Side-chain swaps in a nanobody directed at ribosomal protein uL24

The starting design was a nanobody modelled with its CDR3 loop and adjoining framework lying along one strand of the target, large ribosomal subunit protein uL24 from a Planctomycetota bacterium. All structures and outcomes described here came from computation, and none was confirmed by experiment.

Target sequence: MHIKNGDEVVVISGNHAGQRGKIVSILKNSDRVLVEGVNLRVKNLRKTQSNPQGGTVEREMPLHISNIALWSDKAGRGVRTRIERSDGKSTRIGIPCGTKFD

Starting nanobody: QVQLQESGGGLVQPGGSLRLSCAASGSDFIIKEQGWYRQTPGNQRELVATIDSSGKIEYADSLKGRFTISRENAENTVYLQMNSLKPEDTAIYYCKYKVEELYEPPGRYWGQGTQVTVSS

Structure prediction before any mutation:
């Protein structure tokens, strides 16, 4: 699957199926991505004697790329893509909707 | 882990000034953005100001001219100077840091919140 930071994706399987968001980071070594607002973990920060206030932290946890698809507004769903090459440039084309993802 | 320490809030009369500060401590993190948000009961947190790692600043349109965000990079501290305070500015103010960390996915850290009350 050819994906980039900023791509709109939808989760197609697993506990977060149906959720959409933009790719924030791609973890190439593990075939995983971070998707904004998806698989969000929120944790309270430990209070210490030197900093008794605490606080919170929010993180998107990784999703495997097999569980996502590029979102096509034209199709109203996640789509598979093909690569179209022209004049030395590559463009991702949704199947069958024809949407260009670039 | 990153820890945030907020300070500088309190009670002030209309027309007064306050300076909020928020210092980040911890190991093995890189600051990507710092900001201030505020919240009144029953409402969502709203943007006050942000400053990113390149120094680009954004303010909520309604607050331009009265509030100034600044930072001290050597101390990992962000500031909000609030001038000409009005009763409408009464809220809980939160600092927010976006960071990259060595052993965790990137994190968005929120402080506990600092009450600012503008009342005669």
């Amino acid at each position: 699957m050819h994906i980039k930071n900023g791509d709109e994706v939808v989760v197609i399987s697993g506990n977060h199926a149906g959720q959409r968001g933009k790719i924030v980071s791609i973890l190439k070594n593990s075939d995983r991505v971070l998707v904004e607002g998806v698989n969000l973990r929120v944790k309270n920060l430990r209070k210490t004697q030197s900093n008794p206030q605490g606080g919170t932290v929010e993180r998107e946890m990784p999703l495997h790329i097999s569980n996502i698809a590029l979102w096509s507004d034209k199709a109203g769903r996640g789509v598979r893509t093909r690569i179209e090459r022209s004049d030395g440039k590559s463009t991702r084309i949704g199947i069958p909707c024809g949407t260009k993802f670039d | 882990q990153v820890q945030l320490q907020e300070s500088g809030g309190g009670l002030v009369q209309p027309g007064g000034s306050l300076r909020l500060s928020c210092a980040a401590s911890g190991s093995d993190f890189i600051i990507k953005e710092q900001g201030w948000y505020r919240q009144t009961p029953g409402n969502q947190r709203e943007l006050v100001a942000t400053i990113d790692s390149s120094g680009k600043i954004e303010y909520a349109d309604s607050l331009k001219g009265r509030f100034t965000i600044s930072r001290e990079n050597a101390e990992n501290t962000v500031y909000l100077q609030m001038n000409s305070l009005k009763p409408e500015d009464t809220a809980i103010y939160y600092c927010k840091y976006k960071v990259e960390e060595l052993y965790e996915p990137p994190g968005r850290y929120w402080g506990q919140g600092t009450q600012v009350t503008v009342s005669s």

Residues are numbered sequentially along each chain, without an antibody numbering scheme. Binder Arg108 and Trp110 paired their backbones with target Glu58 and Thr56, and between them binder Tyr109 lay against target Leu45 and Val57. Salt bridges joined CDR3 to target Arg41, Arg59, Glu58 and Glu60, while the framework reached target Asn51 and Gln53. This design was the first running best.

(1) The first mutant, E104V/P105E/P106K/Y109R, altered CDR3. Glu104 had formed a salt bridge with target Arg41, Pro105 and Tyr109 had hydrogen-bonded to target Arg59, and Pro106 had only grazed the surface. Predicted binding was greatly reduced. No reliable pose emerged, perhaps because the loop lost two stiffening prolines and an aromatic contact at once.

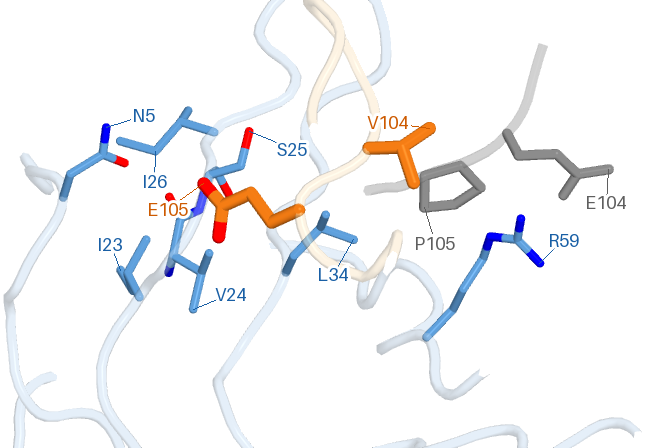
P105E and E104V on the earlier pose, near target Val24, Leu34 and Arg59, with old side chains gray, new ones orange and target residues blue. Throughout, dashed lines are the polar contacts of just the one model drawn; only those that persist from model to model count as bonds in the text.

(2) E104Y/P106F/R108N/Y109F revisited three of those positions and replaced Arg108, which had formed salt bridges with target Glu58 and Glu60. The modelled interaction got weaker. Phe106 reached target Val24 and Phe109 kept the hydrophobic contacts, but three salt bridges and two hydrogen bonds to target Arg59 disappeared, probably outweighing the gain.

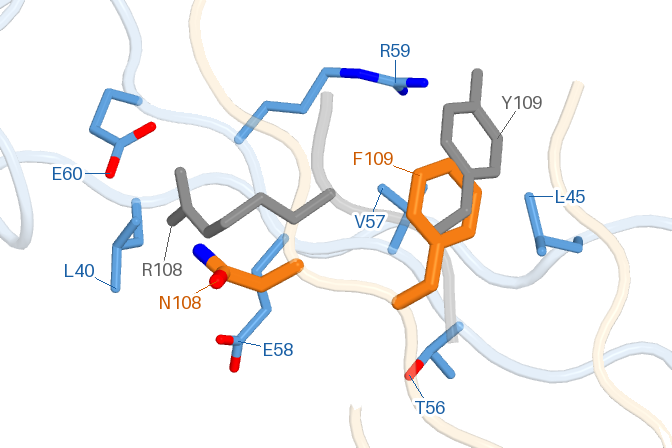
R108N and Y109F beside target Leu45, Val57, Glu58 and Glu60.

(3) P105G/R108Y removed the proline resting on target Arg59 and the arginine bridging target Glu58 and Glu60. Predicted binding improved, and this mutant became the running best. Tyr108 preserved the backbone pairing, lay across target Leu40 and both glutamates, and hydrogen-bonded to Glu60. Binder Pro106 took over the backbone bond to target Arg59, although Glu104 lost its salt bridge. Broader packing and a more flexible loop may both have contributed.

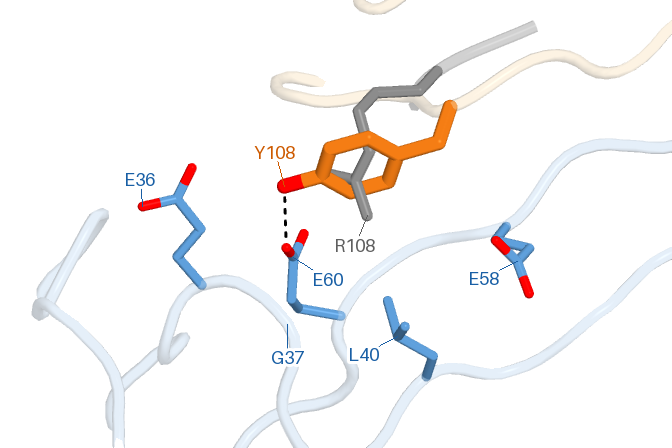
R108Y among target Leu40, Glu58 and Glu60.

(4) E104Q/P106L/Y109T changed three binder residues that touched target Arg59, with Tyr109 also covering target Leu45 and Val57. The mutant was predicted to bind far more weakly. It had no dependable placement; threonine was plausibly too short to fill the tyrosine's space.

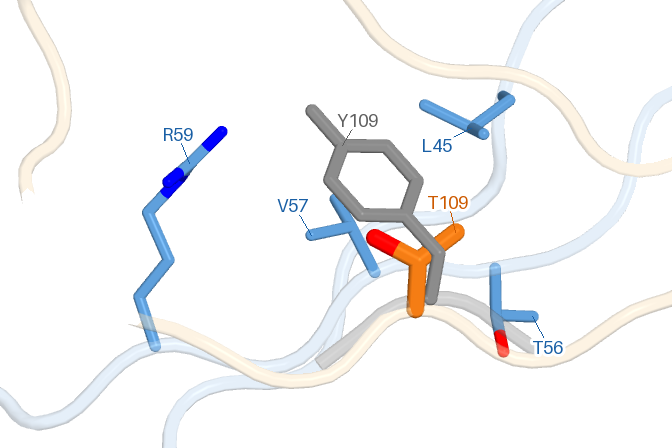
Y109T on the earlier pose, near target Leu45, Val57 and Arg59.

(5) In Y103N/P106F/G107A, the old Tyr103 had made no stable contact, Pro106 had bonded to target Arg59 through its backbone, and Gly107 had skimmed the strand. The combination was predicted to be advantageous and became the running best. Phe106 met target Val24 and Glu36, Ala107 rested against target Arg59, and binder Glu104 formed a salt bridge with that arginine. Asn103 remained free. Added nonpolar contact was a likely reason, although no swap was isolated.

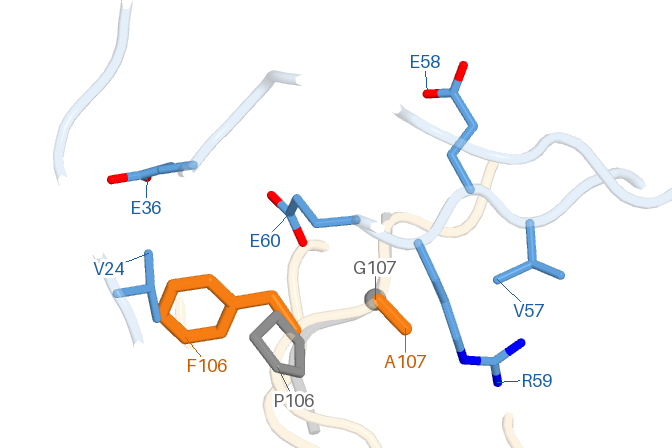
P106F and G107A with target Val24, Glu36 and Arg59.

(6) K98S/Y109R replaced Lys98, by then in a salt bridge with target Glu36, and the tyrosine spanning target Leu45, Val57 and Arg59. Predicted binding fell sharply. The model could not place the binder reliably. Besides the lost ion pair, a positive charge probably suited neither the hydrophobic patch nor the neighbouring target arginine.

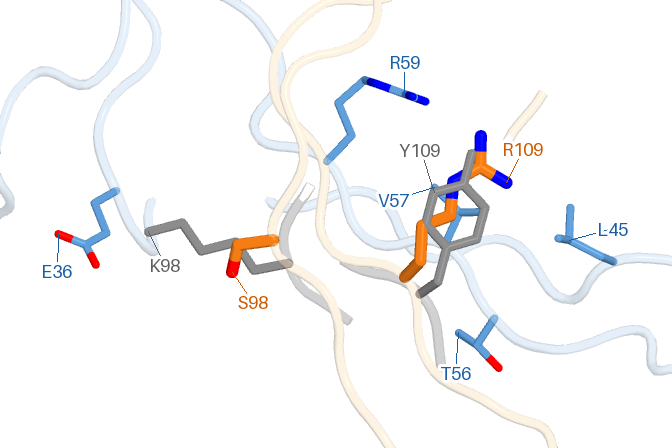
K98S and Y109R near target Glu36, Leu45, Val57 and Arg59.

(7) K98N/E101Y/Y109M changed the same two residues along with Glu101, the salt-bridge partner of target Arg59. The modelled interaction became much weaker, with no settled pose. Methionine is hydrophobic, but it could not supply the tyrosine's hydroxyl, and two ion pairs were removed alongside it.

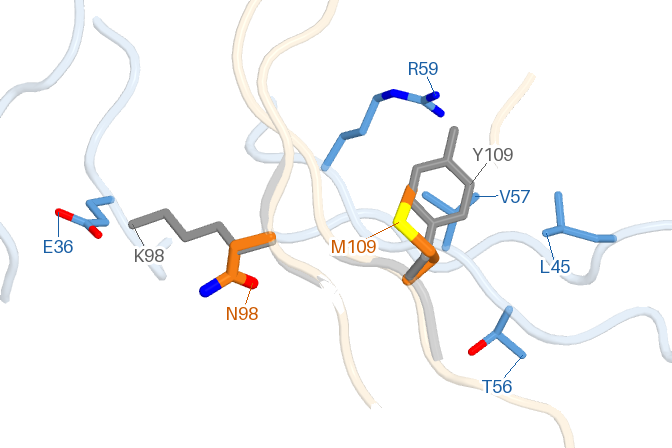
K98N and Y109M on the earlier pose, near target Glu36, Leu45 and Arg59.

(8) F106Y/Y109Q added a hydroxyl to the ring touching target Val24 and Glu36 and replaced the ring over target Leu45 and Val57. The pair was predicted to be severely damaging. Tyr106 kept both contacts, whereas Gln109 traded all of the tyrosine's for a hydrogen bond to the backbone of target Thr56. This pointed to position 109 as the likelier cause.

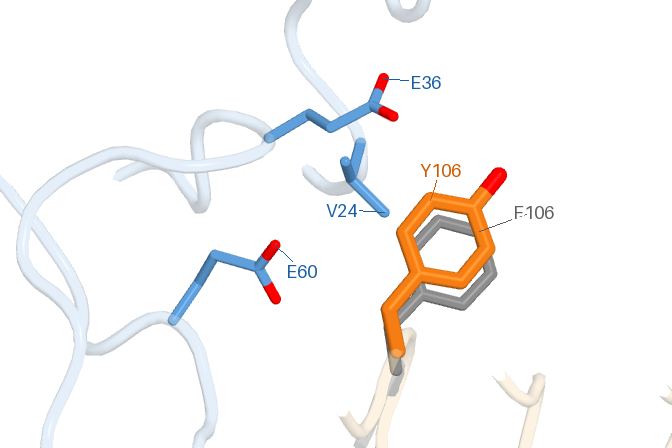
F106Y beside target Val24, Glu36 and Glu60.

(9) Y108D/Y109G exchanged both tyrosines, which together had covered target Leu40, Leu45 and the strand from Val57 to Glu60. Predicted binding dropped steeply, and no credible pose remained. Much packing surface was removed, and the aspartate may have been repelled by the target's glutamates.

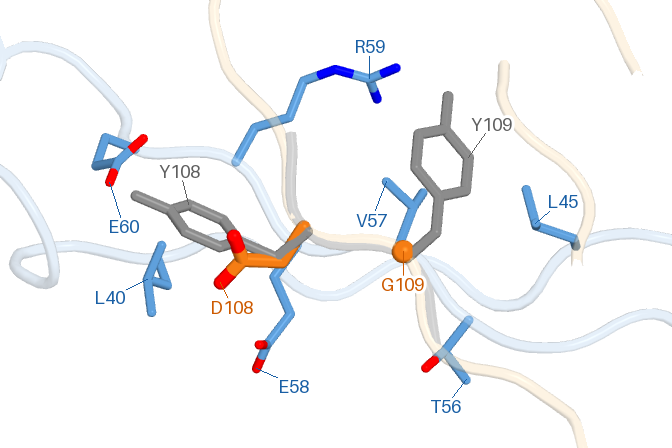
Y108D and Y109G on the earlier pose, near target Leu40, Leu45, Glu58 and Glu60.

(10) Y108A/Y109Q put uncharged residues in place of the same two rings along the target strand. This mutant was also predicted to bind far more weakly, and its position was unresolved. Losing the rings' contacts therefore seemed sufficient, even without added repulsion.

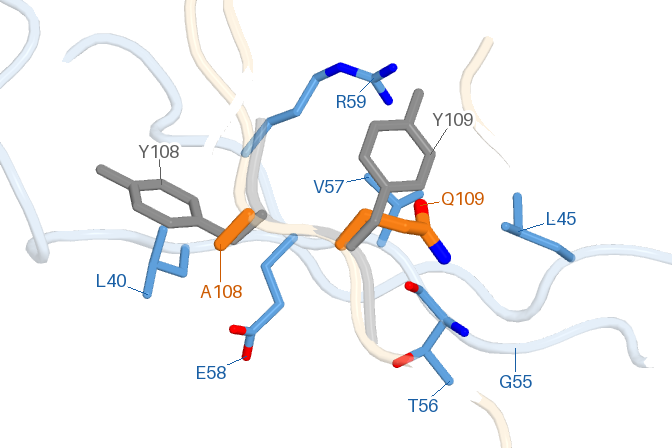
Y108A and Y109Q on the earlier pose, near target Leu40, Leu45 and Val57.

(11) E104L/F106P/Y108R replaced a glutamate paired with target Arg59, the phenylalanine on target Val24 and Glu36, and the tyrosine over target Leu40. Predicted binding was essentially unchanged, so the running best stood. Leu104 leaned on target Arg59, Pro106 met target Leu34, and Arg108 regained its salt bridges to target Glu58 and Glu60. These apparently offset the losses, which included binder Lys98's salt bridge.

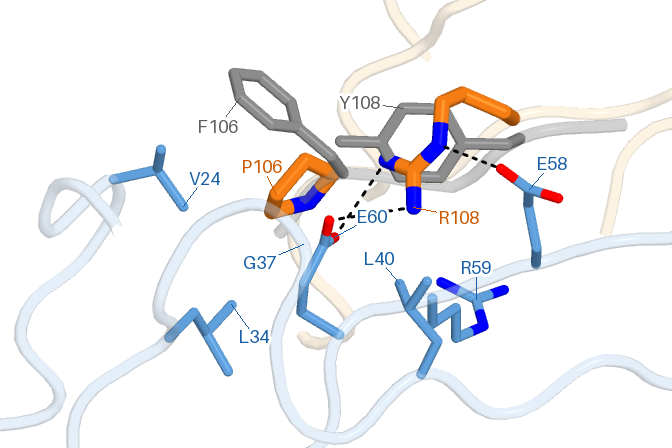
F106P and Y108R with target Val24, Leu34, Glu58 and Glu60.

(12) Y108V/Y109W shrank the side chain over target Leu40 and enlarged that over target Leu45 and Val57. The modelled interaction weakened greatly. Val108 retained only the backbone pairing, while Trp109 kept the hydrophobic contacts without the hydrogen bond to target Arg59. A larger ring seemingly could not compensate.

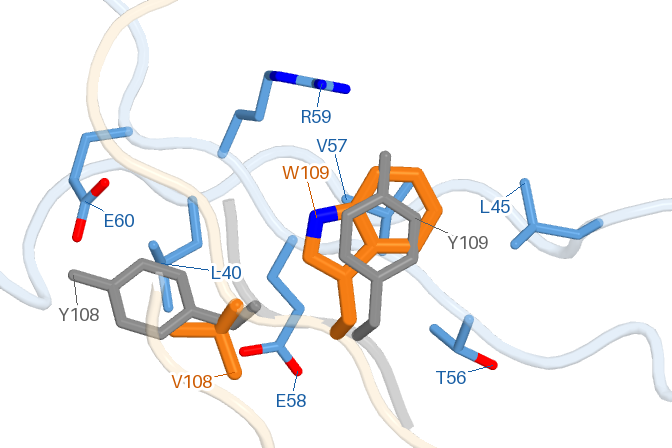
Y108V and Y109W with target Leu40, Leu45, Val57 and Arg59.

(13) E101H/E104Q/Y109I swapped both glutamates paired with target Arg59 and the tyrosine hydrogen-bonded to it. Predicted binding was reduced. His101 hardly reached the arginine, Gln104 made no lasting contact, and Ile109 touched only target Val57. That remaining hydrophobic contact may have limited the damage, though the contacts did not explain why this mutant fared better than the previous one.

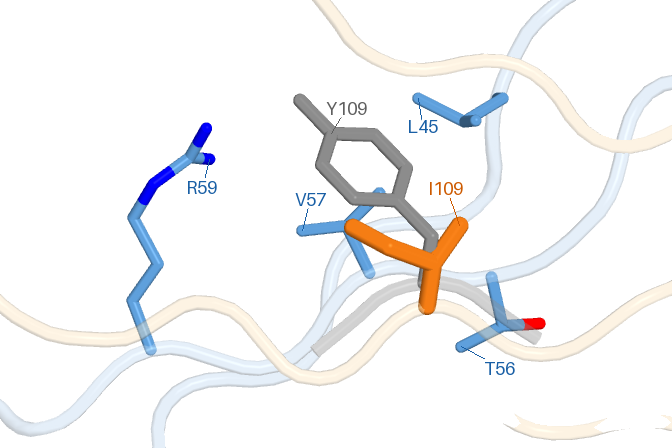
Y109I near target Leu45, Val57 and Arg59.

(14) F106K/A107E/Y108E introduced charges at three positions that had lain against target Val24, Arg59 and Leu40, respectively, among other residues. The set was predicted to be highly damaging and gave no trustworthy pose. Two rings were lost, and Glu108 would probably have faced like charges on target Glu58 and Glu60.

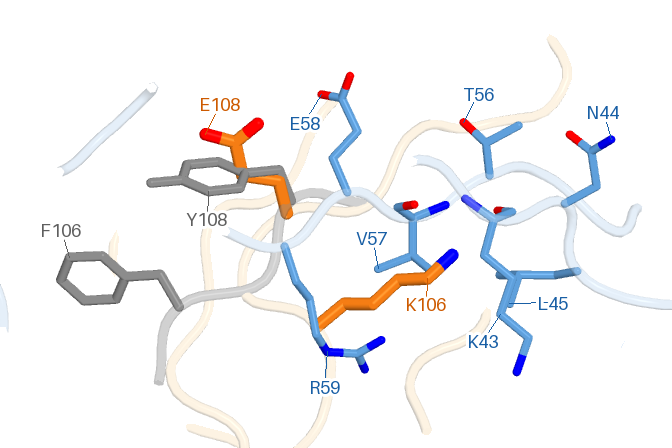
F106K and Y108E on the earlier pose, with target Val57, Glu58 and Arg59.

(15) K98A/E104A/Y108R replaced the salt-bridge partners of target Glu36 and Arg59 and the tyrosine over target Leu40. The mutant was predicted to bind more weakly. Arg108 again paired with target Glu58 and Glu60, but the alanines made little or no contact. Unlike Leu104 in mutant 11, Ala104 offered almost no replacement packing, which may partly explain the difference.

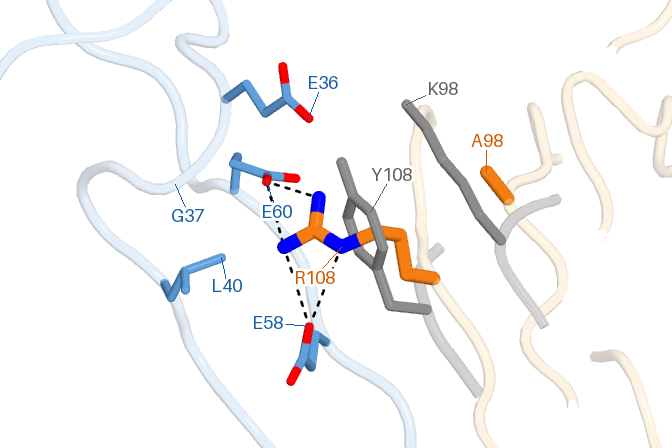
K98A and Y108R with target Glu36, Glu58 and Glu60.

(16) E101W/A107T enlarged two residues at target Arg59, one of which had formed a salt bridge with it while the other rested against it. Predicted binding was much reduced. Both new side chains only brushed the target, and despite a few gains elsewhere, binder Tyr109 lost its hold on target Leu45 and Arg59. The extra bulk may have displaced the loop.

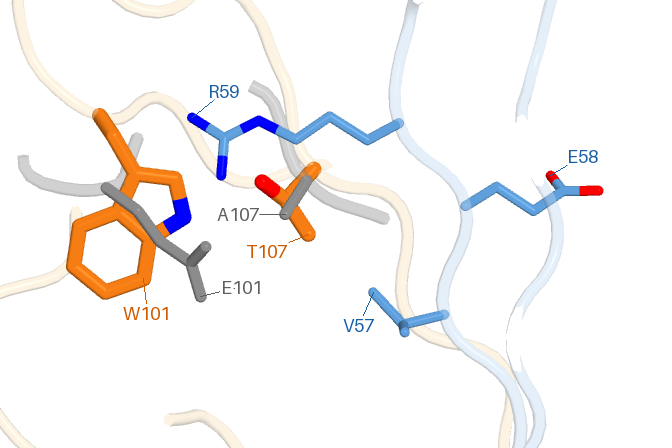
E101W and A107T beside target Val57, Glu58 and Arg59.

(17) K98Y/E101I/F106N changed the residues paired with target Glu36 and Arg59 and the ring on target Val24. The modelled interaction was weaker. Tyr98 still engaged target Glu36 through packing and a hydrogen bond, but Ile101 and Asn106 made only glancing contact. Binder Tyr109 again lost its bond to target Arg59, suggesting that Glu101 had helped hold the arginine in place.

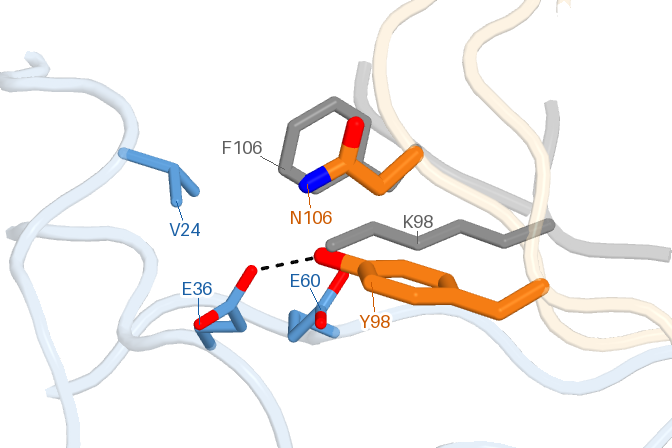
K98Y and F106N near target Val24, Glu36 and Glu60.

(18) K56R/I57T/L102E/E104G altered binder Lys56 and Ile57 in CDR2 and Leu102 in CDR3, none in stable contact, together with Glu104, paired with target Arg59. Predicted binding improved, and the mutant became the running best. The first three positions remained free, and Gly104 grazed target Val24 and Ser25. Binder Asn103 now touched target Leu34 and hydrogen-bonded through its backbone to target Ser25, while binder Phe106 gained a backbone bond to target Glu60. Glycine may have let the loop settle closer, though its effect was not isolated.

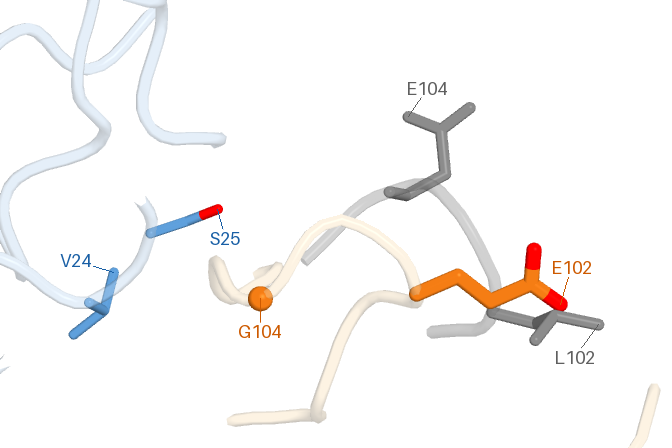
L102E and E104G near target Val24 and Ser25, with the old binder laid onto the new pose.

Mutant 18 was the best design overall, with a confidently modelled interface and predicted binding greatly improved over the start. It combined the swaps of mutants 3, 5 and 18: K56R/I57T/L102E/Y103N/E104G/P105G/P106F/G107A/R108Y.

Final nanobody: QVQLQESGGGLVQPGGSLRLSCAASGSDFIIKEQGWYRQTPGNQRELVATIDSSGRTEYADSLKGRFTISRENAENTVYLQMNSLKPEDTAIYYCKYKVEEENGGFAYYWGQGTQVTVSS

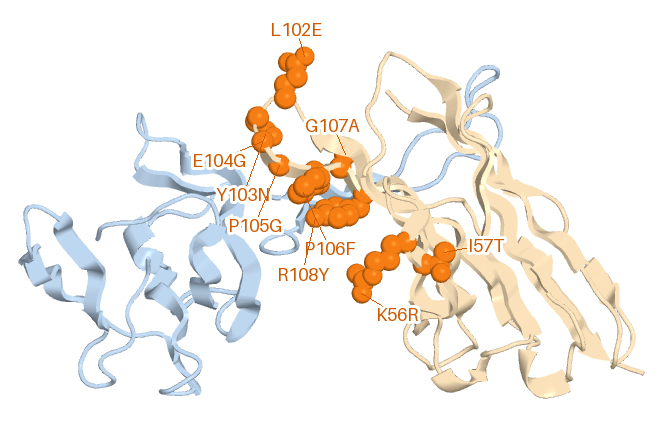
The final complex, with the target pale blue, the binder pale orange and side chains differing from the start as orange spheres.

The predictions favored a binder that paired its backbone with target Thr56 and Glu58 through positions 110 and 108. Beside that pairing, they favored tyrosine at 109, whose ring covered target Leu45 and Val57 while its hydroxyl reached target Arg59. Every mutant replacing it was predicted to bind more weakly, although always with other swaps present. Position 108 suited tyrosine or, in one combination, arginine, both able to engage target Glu58 and Glu60.

Around this core, the better models had Lys98 opposite target Glu36, Glu101 opposite target Arg59, a small residue at 107 and phenylalanine at 106, where proline was also workable. Glycines at 104 and 105 accompanied gains, and the salt bridge from 104 appeared dispensable. The predictions argued against small or acidic residues at 108, replacement of Tyr109, and combinations that added bulk or removed the negative charge of Glu101 beside target Arg59.